The surface this binder covers is a patch of beta strands, bordered by loops and a stretch of helix. It belongs to a KOW motif-containing protein from Chloroflexota, and the sequence shown may be a single domain of that protein.

Target sequence: MISMESPRFYPGSVTFTALATIRRERRLPLPGKVRVRRGETVEATTVLATAEQPMGVVIVDLARPLRVPPERALAYLRRKPGTSVRAQEVLAARRTLLGLRTLRVRSPVDGEVVAAGGGRVIIRTGARTLEVRAGFPGVVVEVIPQYGAILEATGALIQAFWSSGSDFSGVLRVVTSGAEPLRARVLDPMVQGTIVVGGGWIEPSALEQAERLQVRGMIAGSVEVSLLPRLRELSFPVILTEGFGRLPMHPGIFRIFSLYQGREAFILHPPADPDGTPGRPEIVIPVPTENPPPPEPTGEVVLQPGLHVRLLREPHRGRTGTVLRVLPDPQVLESGLRMWCAEIRLDGEERPVRVPVYNVEVLRS

The binder is a helical minibinder of 80 residues, which begins as: MTKEEKKEYREKLEKMSVEELMEMGDNPDKYSKDEVELIFNVLVDKLEDYQKKGNYNSLEFYRLFYGPGLTKLSKKLQEM

Backbone model:
């Protein structure tokens, strides 16, 4: 009897590495003009591409108000395509009744006349310039026509859990020696203008002190979810590597920040997946090297023995360990649900735990 | 063109993609005044339909809004 193969599971994964070749696609959400070339060295602030997002179009009928067939209306146009108009400015006019009356068509908006014909005028009203910036220093390795570029850098890469803000950068300052909570007393005036890194969770006193001291940003393991409204009101962004609660930063991630204390870090926010799931915030720490490091790990990961994982749900939420096996048949949980499970040896414990496969996240380092 | 010929031509244009119509608009010298006017009107009707539906972020809306075709057709009509 040939044995049927067990199903394959593709859990989410998180990368943190001290040194890799990092490639990131940076693109506009709609077509525009690329401002960089292949081989060009860029800074984080370099604009890679620009587009104009149309905010509105107005189509104005000329024929009916002028009392002419549409094919004749163009003869009465007073504004050529390519010209700007203001609201109430005359677009077209026609004398009738031997000059006793003038029929006028006025623009309803400020804008630019872009075309006229078939008894109508098309006016472009408002647009804003969209930009995509590099976000980190690197080299353009590929141009994406109309949309942007793929950039390459070497250095550390950390995929975080959550961010309160947008892309930013600053100099790292590690203020804890380990996983202790981040409290006001570790924040002295030397943190002004820096990205403060703590190895534990954030306590409220640290948020207030950090704002008072005008930090550039804060990176920590976690923060209690009750503080979310405060995080959104702060003058600086907060990055969480682990999630919400009282979870210390993963020791491997903290070692990377400690190794690169005093270097500039660049925080990126990849776009959401097509299903609307937000991308993870990413922290890039450029590091010059003489030899190119290996590429960052990419691609799907099949859940299998030997992988390092983090557990996403209670009772083991935030704990890490190693996959011993993926069980070949669904298991009945205490809840009564039948679910596919894996056996995980938690770091620092001898007895494995059994958890649903959907509760694990692969850690790649 | 007769009324019947215009109707048939317009129905042909309405079945075409925005890309095909914009390519026609990029080369207005290939077409008669009646054809240019019909191409222009079909393109403007598509633009108006996108506007009514609130579909400002589609690639087709962007091409209609920023492409040269409407302006070229408009300029050709002014010359005729």
């Amino acid at each position: 009897m040939i044995s049927m193969e067990s199903p394959r599971f593709y859990p989410g994964s998180v990368t943190f590495t001290a040194l890799a070749t990092i490639r990131r696609e940076r693109r506009l959400p709609l077509p525009g003009k690329v401002r960089v070339r292949r081989g060009e060295t860029v800074e984080a602030t370099t604009v890679l591409a620009t587009a104009e997002q149309p905010m509105g179009v107005v189509i104005v009928d000329l024929a009916r108000p002028l009392r002419v067939p549409p094919e004749r209306a163009l003869a009465y146009l007073r504004r050529k395509p390519g010209t700007s108009v203001r609201a109430q400015e005359v677009l077209a006019a026609r004398r009738t009744l031997l000059g006793l009356r003038t029929l006028r068509v006025r623009s309803p908006v400020d804008g630019e006349v872009v075309a006229a014909g078939g008894g109508r005028v098309i006016i472009r009203t408002g647009a804003r310039t969209l930009e995509v910036r590099a976000g980190f220093p690197g080299v353009v390795v590929e141009v994406i026509p109309q949309y942007g570029a793929i950039l390459e850098a070497t250095g550390a890469l950390i995929q975080a859990f959550w961010s309160s803000g947008s892309d930013f950068s600053g100099v790292l300052r590690v203020v804890t020696s380990g996983a202790e909570p981040l409290r006001a007393r570790v924040l002295d005036p030397m943190v002004q203008g820096t990205i403060v890194v703590g190895g534990g969770w954030i306590e409220p006193s640290a948020l207030e002190q950090a704002e008072r001291l005008q930090v550039r940003g804060m990176i920590a393991g976690s923060v209690e979810v009750s503080l979310l409204p405060r995080l959104r009101e702060l003058s600086f962004p907060v990055i969480l590597t682990e999630g919400f609660g009282r979870l210390p930063m993963h020791p491997g991630i903290f070692r990377i920040f400690s190794l690169y204390q005093g270097r500039e870090a660049f925080i990126l926010h990849p776009p959401a997946d097509p299903d609307g799931t937000p991308g993870r915030p990413e922290i890039v720490i450029p590091v010059p090297t003489e030899n190119p490091p290996p590429p960052e790990p990419t691609g799907e990961v099949v859940l299998q023995p030997g992988l390092h994982v983090r557990l996403l749900r209670e009772p083991h939420r935030g704990r890490t360990g190693t996959v011993l096996r993926v069980l070949p048949d669904p298991q009945v949980l205490e809840s009564g649900l039948r679910m596919w499970c894996a056996e995980i040896r938690l770091d620092g414990e001898e007895r494995p735990v059994r958890v649903p496969v959907y509760n694990v996240e692969v850690l790649r380092s | 063109m007769t009324k019947e010929e215009k109707k048939e031509y317009r129905e042909k244009l309405e079945k075409m993609s925005v890309e095909e119509l914009m390519e026609m608009g990029d080369n207005p010298d290939k077409y008669s005044k009646d054809e240019v006017e019909l191409i222009f009107n079909v393109l403007v009707d598509k633009l108006e339909d996108y506007q009514k539906k609130g579909n400002y972020n589609s690639l087709e809306f962007y091409r209609l809004f920023y492409g040269p075709g409407l302006t070229k057709l408009s300029k050709k009509l002014q010359e005729m």

At the outset, the binder's third helix lies across target residues Val57, Ile59, Ala115 to Gly117, Arg120 and Ile122. Its fourth helix reaches from target Leu30 and Pro54 to target Leu74. Nothing here comes from a binding experiment: structures and outcomes alike are computed. Each step makes substitutions in the parent sequence, meaning the best binder so far, and is compared with it.

Problem: What happens with histidine in place of Val44 and glutamine in place of Leu47, both in the third helix?

Solution: The predicted loss is large. Val44 rests against target Ile59, Arg120 and Ile122, and Leu47 against target Val57. The variant cannot be placed reliably, so its contacts are unknown, but polar side chains probably suit this largely hydrophobic patch poorly.

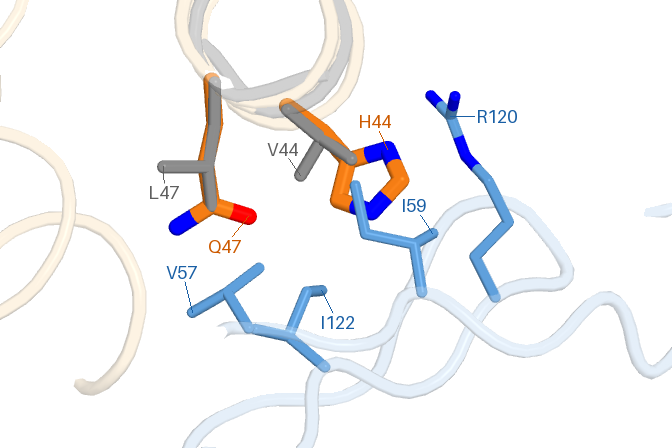
Histidine in place of Val44 and glutamine in place of Leu47, overlaid on the parent's pose, with old side chains gray, new ones orange, and target Val57, Ile59, Arg120 and Ile122 blue. Only one of the repeated predictions is pictured each time, with dashes for its possible hydrogen bonds; the description keeps to bonds found in a majority of the models.

Problem: What about phenylalanine in place of Tyr66 and glutamine in place of Leu70, in the fourth helix?

Solution: The pair is predicted to be neutral, and the parent sequence stays. Without its hydroxyl, position 66 loses a hydrogen bond to the backbone of target Glu52. The ring keeps target Pro54 and trades target Arg124 for Leu30 and Gln53, which may compensate. Either residue at 70 only grazes the target.

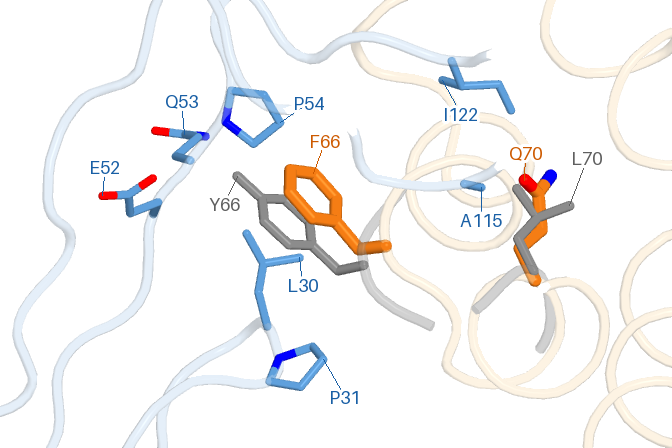
Phenylalanine in place of Tyr66 and glutamine in place of Leu70, with the parent overlaid on the new pose, near target Leu30, Glu52, Pro54 and Ala115.

Problem: How does the third helix respond to serine in place of Leu47, tryptophan in place of Glu48 and methionine in place of Gln51?

Solution: The variant comes out far behind in the prediction, with no dependable binding mode. In the parent, Leu47 touches target Val57, Gln51 hydrogen-bonds to that valine's backbone, and Glu48 forms a salt bridge with target Arg120. None of the replacements offers the same chemistry, so any could contribute.

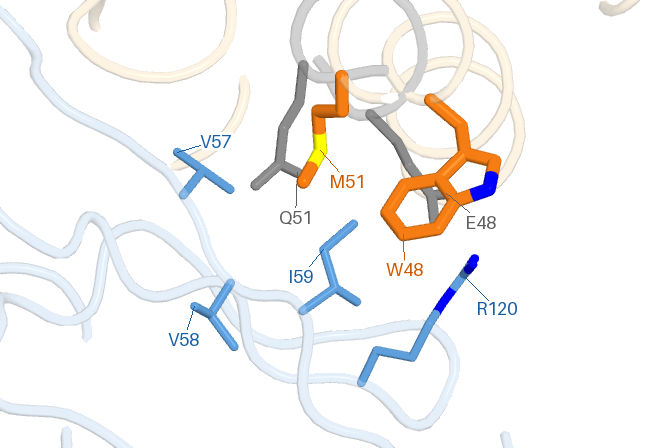
Methionine in place of Gln51 and tryptophan in place of Glu48, beside target Val57, Ile59 and Arg120.

Problem: What follows from leucine in place of Phe61, serine in place of Thr71 and arginine in place of Ser74?

Solution: These fourth-helix substitutions are predicted to destabilize the complex greatly, leaving its arrangement uncertain. Phe61 lies against target Pro54, while Thr71 and Ser74 hydrogen-bond to the backbones of target Val114 and Ala116. Arginine may be too long for the place serine occupies, though its effect is not isolated.

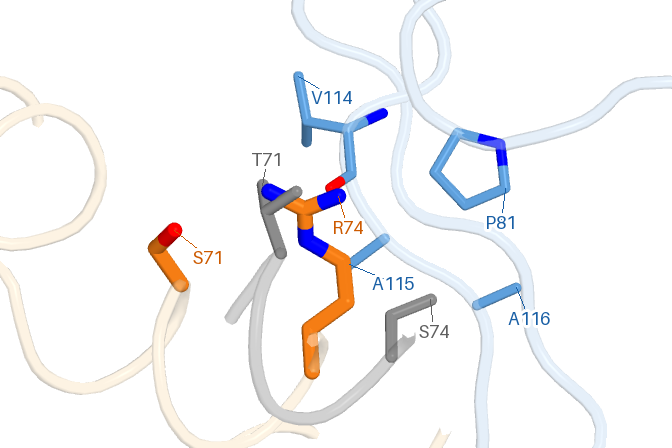
Arginine in place of Ser74 and serine in place of Thr71, with target Pro81 and Val114 to Ala116.

Problem: What do phenylalanine in place of Glu48 and tryptophan in place of Phe61 do?

Solution: They bring a large predicted loss, and no trustworthy pose emerges. Phenylalanine cannot keep the salt bridge to target Arg120, and tryptophan needs more room beside target Pro54. Both aromatic replacements of Glu48 have fared badly, hinting that its charge matters, although neither comes alone.

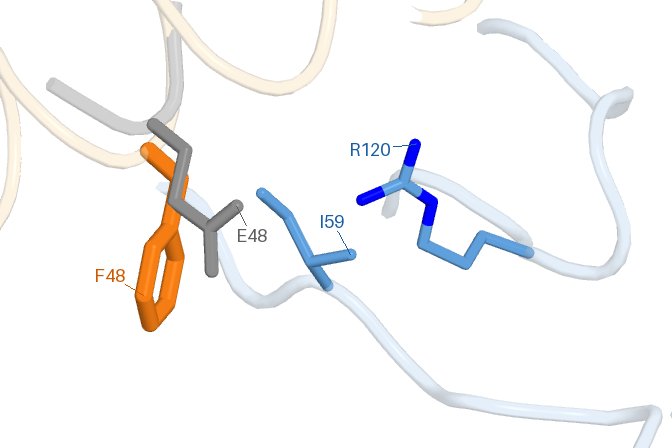
Phenylalanine in place of Glu48, next to target Ile59 and Arg120.

Problem: What is the effect of serine in place of Asn41, in the third helix?

Solution: It is predicted to be beneficial and joins the parent sequence. Like asparagine, serine hydrogen-bonds to target Arg120, and it adds a backbone hydrogen bond there. Elsewhere, binder Lys6 pairs with target Glu71 and binder Glu37 bonds to the backbone of target Gly118, while binder Thr71 loses its bond to target Val114. The shorter side chain may let the helix settle closer.

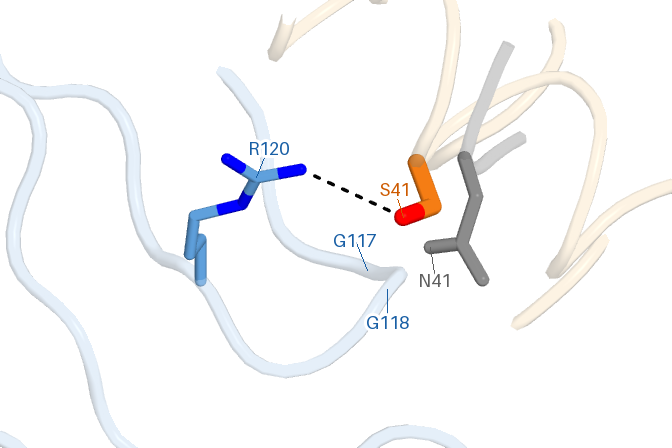
Serine in place of Asn41, with target Gly117, Gly118 and Arg120.

Problem: How do glutamate in place of Tyr50 and tyrosine in place of Gln51 fare, farther along that helix?

Solution: They come out behind in the prediction. Position 50 makes no lasting target contact in either form. Tyr51 leans on target Val57 but lacks glutamine's hydrogen bond to its backbone, suggesting that packing is a poor exchange for that bond.

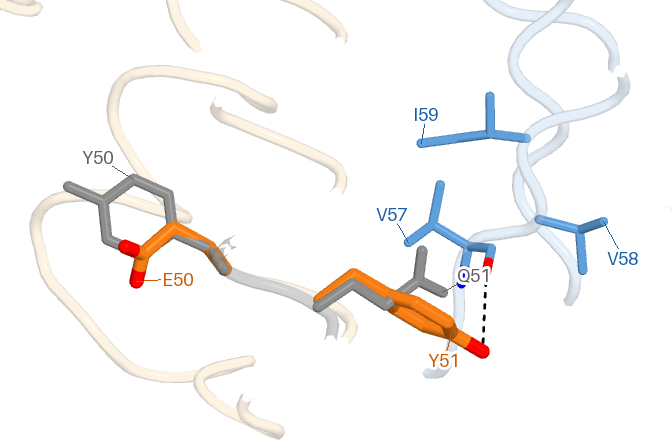
Tyrosine in place of Gln51 and glutamate in place of Tyr50, with target Val57 to Ile59.

Problem: What comes of glutamine in place of Glu37, asparagine in place of Ser41 and asparagine in place of Tyr56?

Solution: The set is predicted to be deleterious. Gln37 merely brushes target Gly118, where glutamate makes a hydrogen bond, and Asn41 retains only the backbone bond to target Arg120. The salt bridge from binder Lys6 to target Glu71 also goes. Position 56 stays off the interface, so the thinner polar network is the likelier cause.

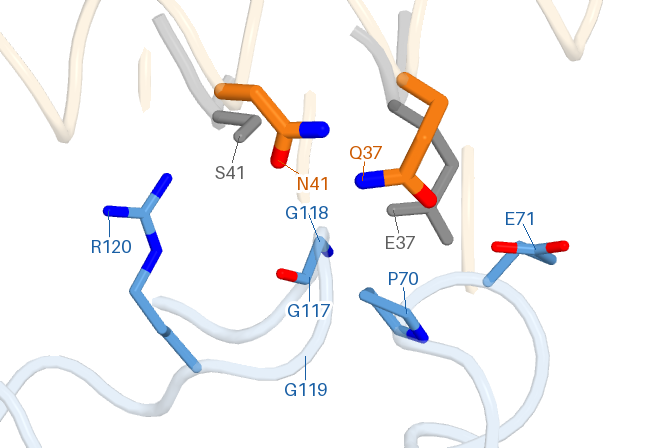
Glutamine in place of Glu37 and asparagine in place of Ser41, near target Glu71, Gly118 and Arg120.

Problem: What if the binder has tyrosine in place of Phe40 and lysine in place of Gln78?

Solution: A large predicted loss results, and the binder finds no convincing position. Phe40 lies on target Ala115, Ala116 and Gly117, where an added hydroxyl may lack room or a partner. Lysine puts a charge where Gln78 meets the nonpolar target residues Leu74 and Pro81. Either could be responsible.

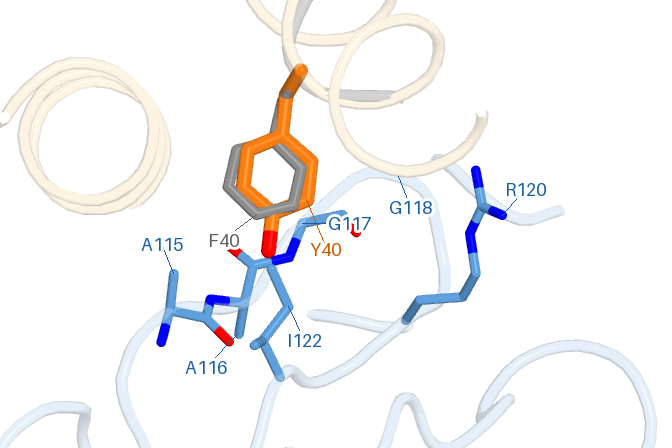
Tyrosine in place of Phe40, with target Ala115 to Gly118, Arg120 and Ile122.

Problem: How does the fourth helix take phenylalanine in place of Glu60, glutamate in place of Leu64 and lysine in place of Thr71?

Solution: The variant comes out ahead in the prediction, and all three are carried forward. The contacts do not explain why. Positions 60 and 64 have no stable target contact before or after, Lys71 sits near the like charge of target Arg124, and binder Lys6 loses its salt bridge.

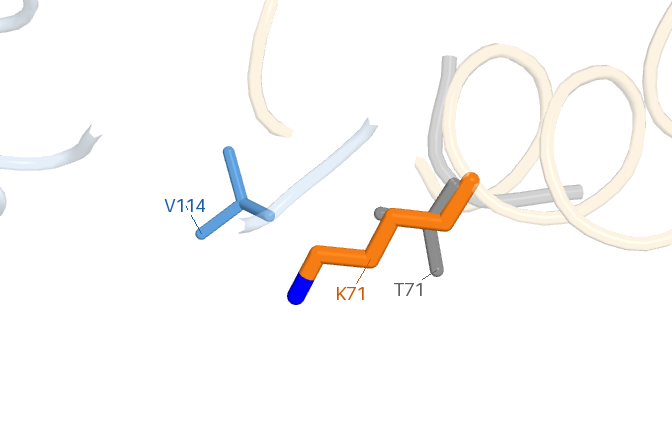
Lysine in place of Thr71, beside target Val114.

Problem: What happens with aspartate in place of Glu37 and tyrosine in place of Arg63?

Solution: Together they are predicted to stabilize the complex, and both are kept. Asp37 preserves the hydrogen bond to the backbone of target Gly118. In the fourth helix, Arg63 has no steady partner, whereas Tyr63 settles against target Val57, Val114 and Ile122. The pose shifts, the hydrogen bond from binder Gln51 moves to the backbone of target Ile59, and binder Lys6 regains target Glu71. Covering hydrophobic surface plausibly helps, but the credit cannot be divided.

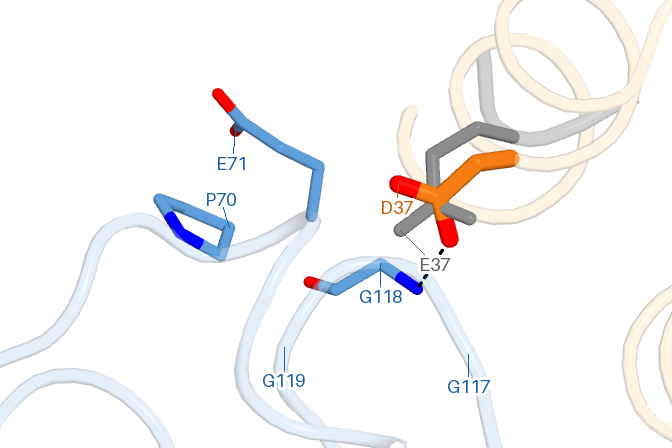
Aspartate in place of Glu37, near target Pro70, Glu71 and Gly117 to Gly119.

Problem: What does arginine in place of Leu59 do in the fourth helix?

Solution: It gives a predicted loss. Leucine covers target Val57, while arginine turns to target Pro54, touching it and bonding to its backbone. The binder shifts, its Gln51 slipping from target Ile59 back to Val57 and its Phe60 leaving target Gly56. The new bond apparently does not repay the lost packing.

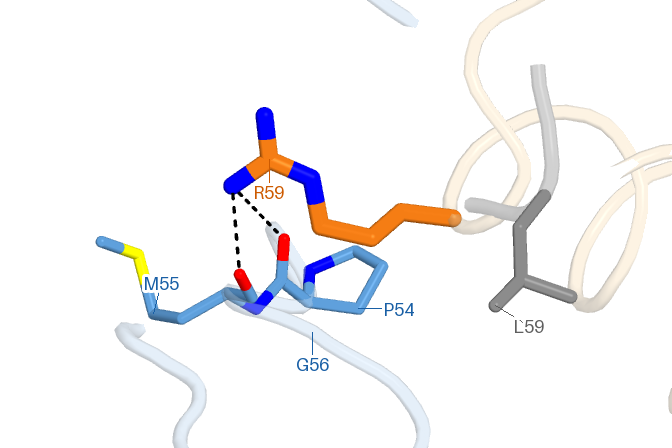
Arginine in place of Leu59, with the parent overlaid on the new pose, by target Pro54, Met55 and Gly56.

Problem: And if arginine in place of Leu59 comes with isoleucine in place of Val18 and glutamate in place of Tyr50?

Solution: This combination falls behind in the prediction. Positions 18, in the second helix, and 50 remain off the interface, and here Arg59 finds no lasting partner. The pose moves and loses the same contacts with target Ile59 and Gly56, again pointing to the value of leucine.

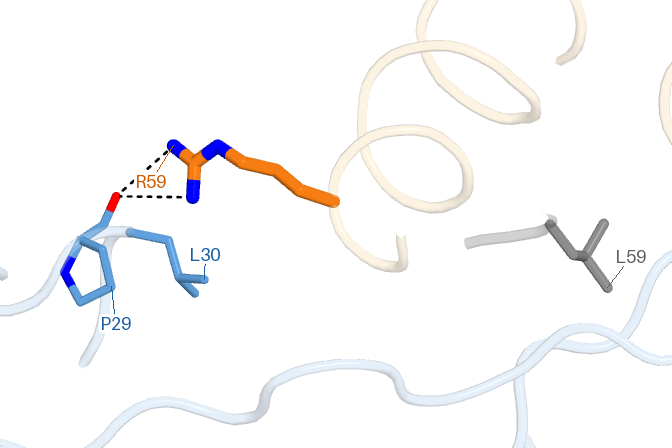
Arginine in place of Leu59, with the parent overlaid on the new pose, and target Pro29 and Leu30.

Problem: Next door, what follows from tryptophan in place of Phe60?

Solution: The substitution is predicted to be deleterious. In the current parent, Phe60 lies on target Gly56 and Val57, but tryptophan holds no steady contact. As the pose shifts, binder Leu47 and Leu59 gain packing, while binder Gln51 loses target Ile59 and binder Tyr63 loses target Val57. The larger ring probably does not fit there.

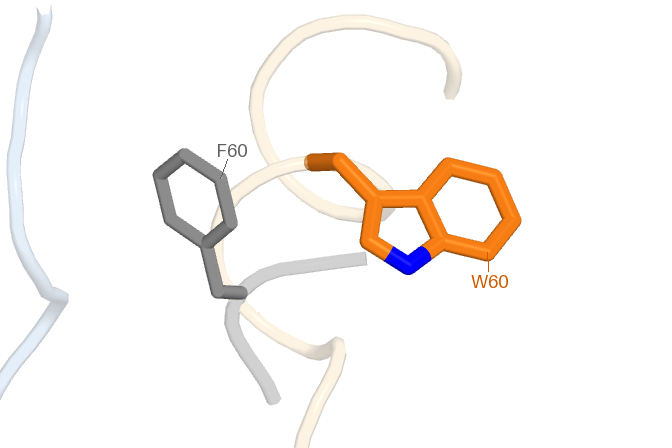
Tryptophan in place of Phe60, with the parent overlaid on the new pose and no target residue near enough to draw.

Problem: What about valine in place of Phe60, methionine in place of Gln78 and glutamine in place of Met80?

Solution: The result is a predicted gain, and all three enter the parent sequence. Valine maintains contact with target Gly56 and Val57 using less bulk. Where Gln78 reaches only target Pro81, Met78 also meets target Leu74, Leu77 and Lys80. Position 80, at the binder's tail, stays free. A flexible nonpolar chain seems well suited to position 78, though it is not tested alone.

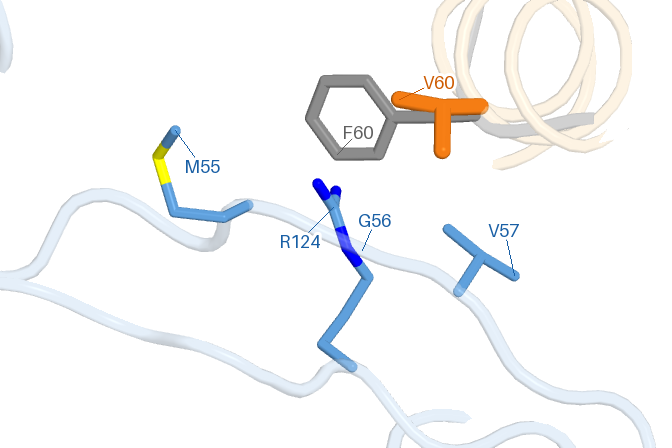
Valine in place of Phe60, with target Met55 to Val57 and Arg124.

Problem: How does the third helix fare with threonine in place of Phe40, tryptophan in place of Asp45 and glutamine in place of Glu48?

Solution: The variant is predicted to destabilize the complex severely, and it yields no reliable pose. It removes the ring lying on target Ala115 to Gly117, along with the carboxylates that pair with target Arg120. Losing packing and charge pairing together is a likely explanation.

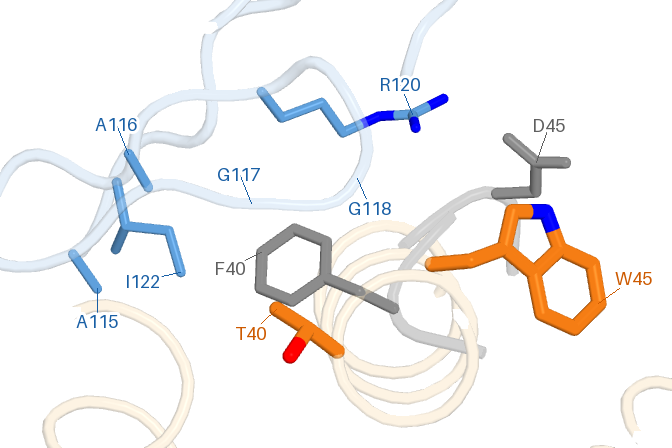
Threonine in place of Phe40 and tryptophan in place of Asp45, near target Ala115 to Gly118, Arg120 and Ile122.

The best design overall carries Asp37, Ser41, Val60, Tyr63, Glu64, Lys71, Met78 and Gln80, and comes out far ahead of the start in the prediction. Its interface is modelled with confidence and includes a salt bridge from binder Glu64 to target Arg124.

Final sequence: MTKEEKKEYREKLEKMSVEELMEMGDNPDKYSKDEVDLIFSVLVDKLEDYQKKGNYNSLVFYYEFYGPGLKKLSKKLMEQ

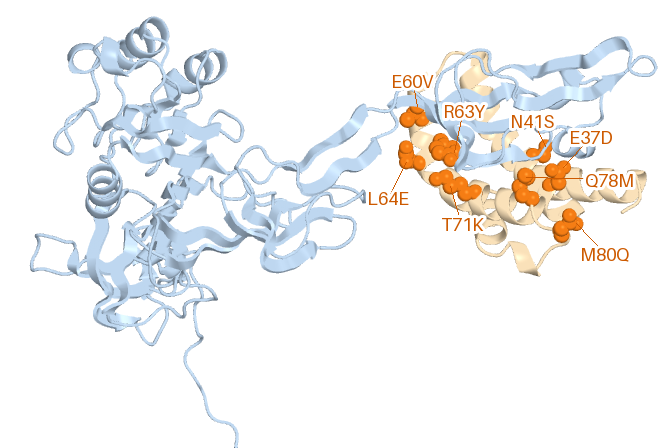
The whole final complex, with the target pale blue, the binder pale orange and the side chains that differ from the start as orange spheres.

What, then, does this target want? On the binder's third helix, the predictions favor phenylalanine at 40 over target Ala115 to Gly117, and hydrophobic residues at 44 and 47. Around target Arg120 they favor a small hydrogen-bonding serine at 41 and acidic residues at 45 and 48. Aspartate at 37 and glutamine at 51 supply hydrogen bonds to the target's backbone.

On the fourth helix, they favor leucine at 59, valine at 60 and tyrosine at 63 around target Val57, a small serine at 74, and methionine at 78 against the target's leucines. Many of these preferences rest on grouped substitutions, and among the gains only Ser41 is isolated. The predictions argue against arginine at 59 and tryptophan at 60, and against combinations that make 44 and 47 polar, replace Phe40 or Gln51, or remove the acids facing target Arg120.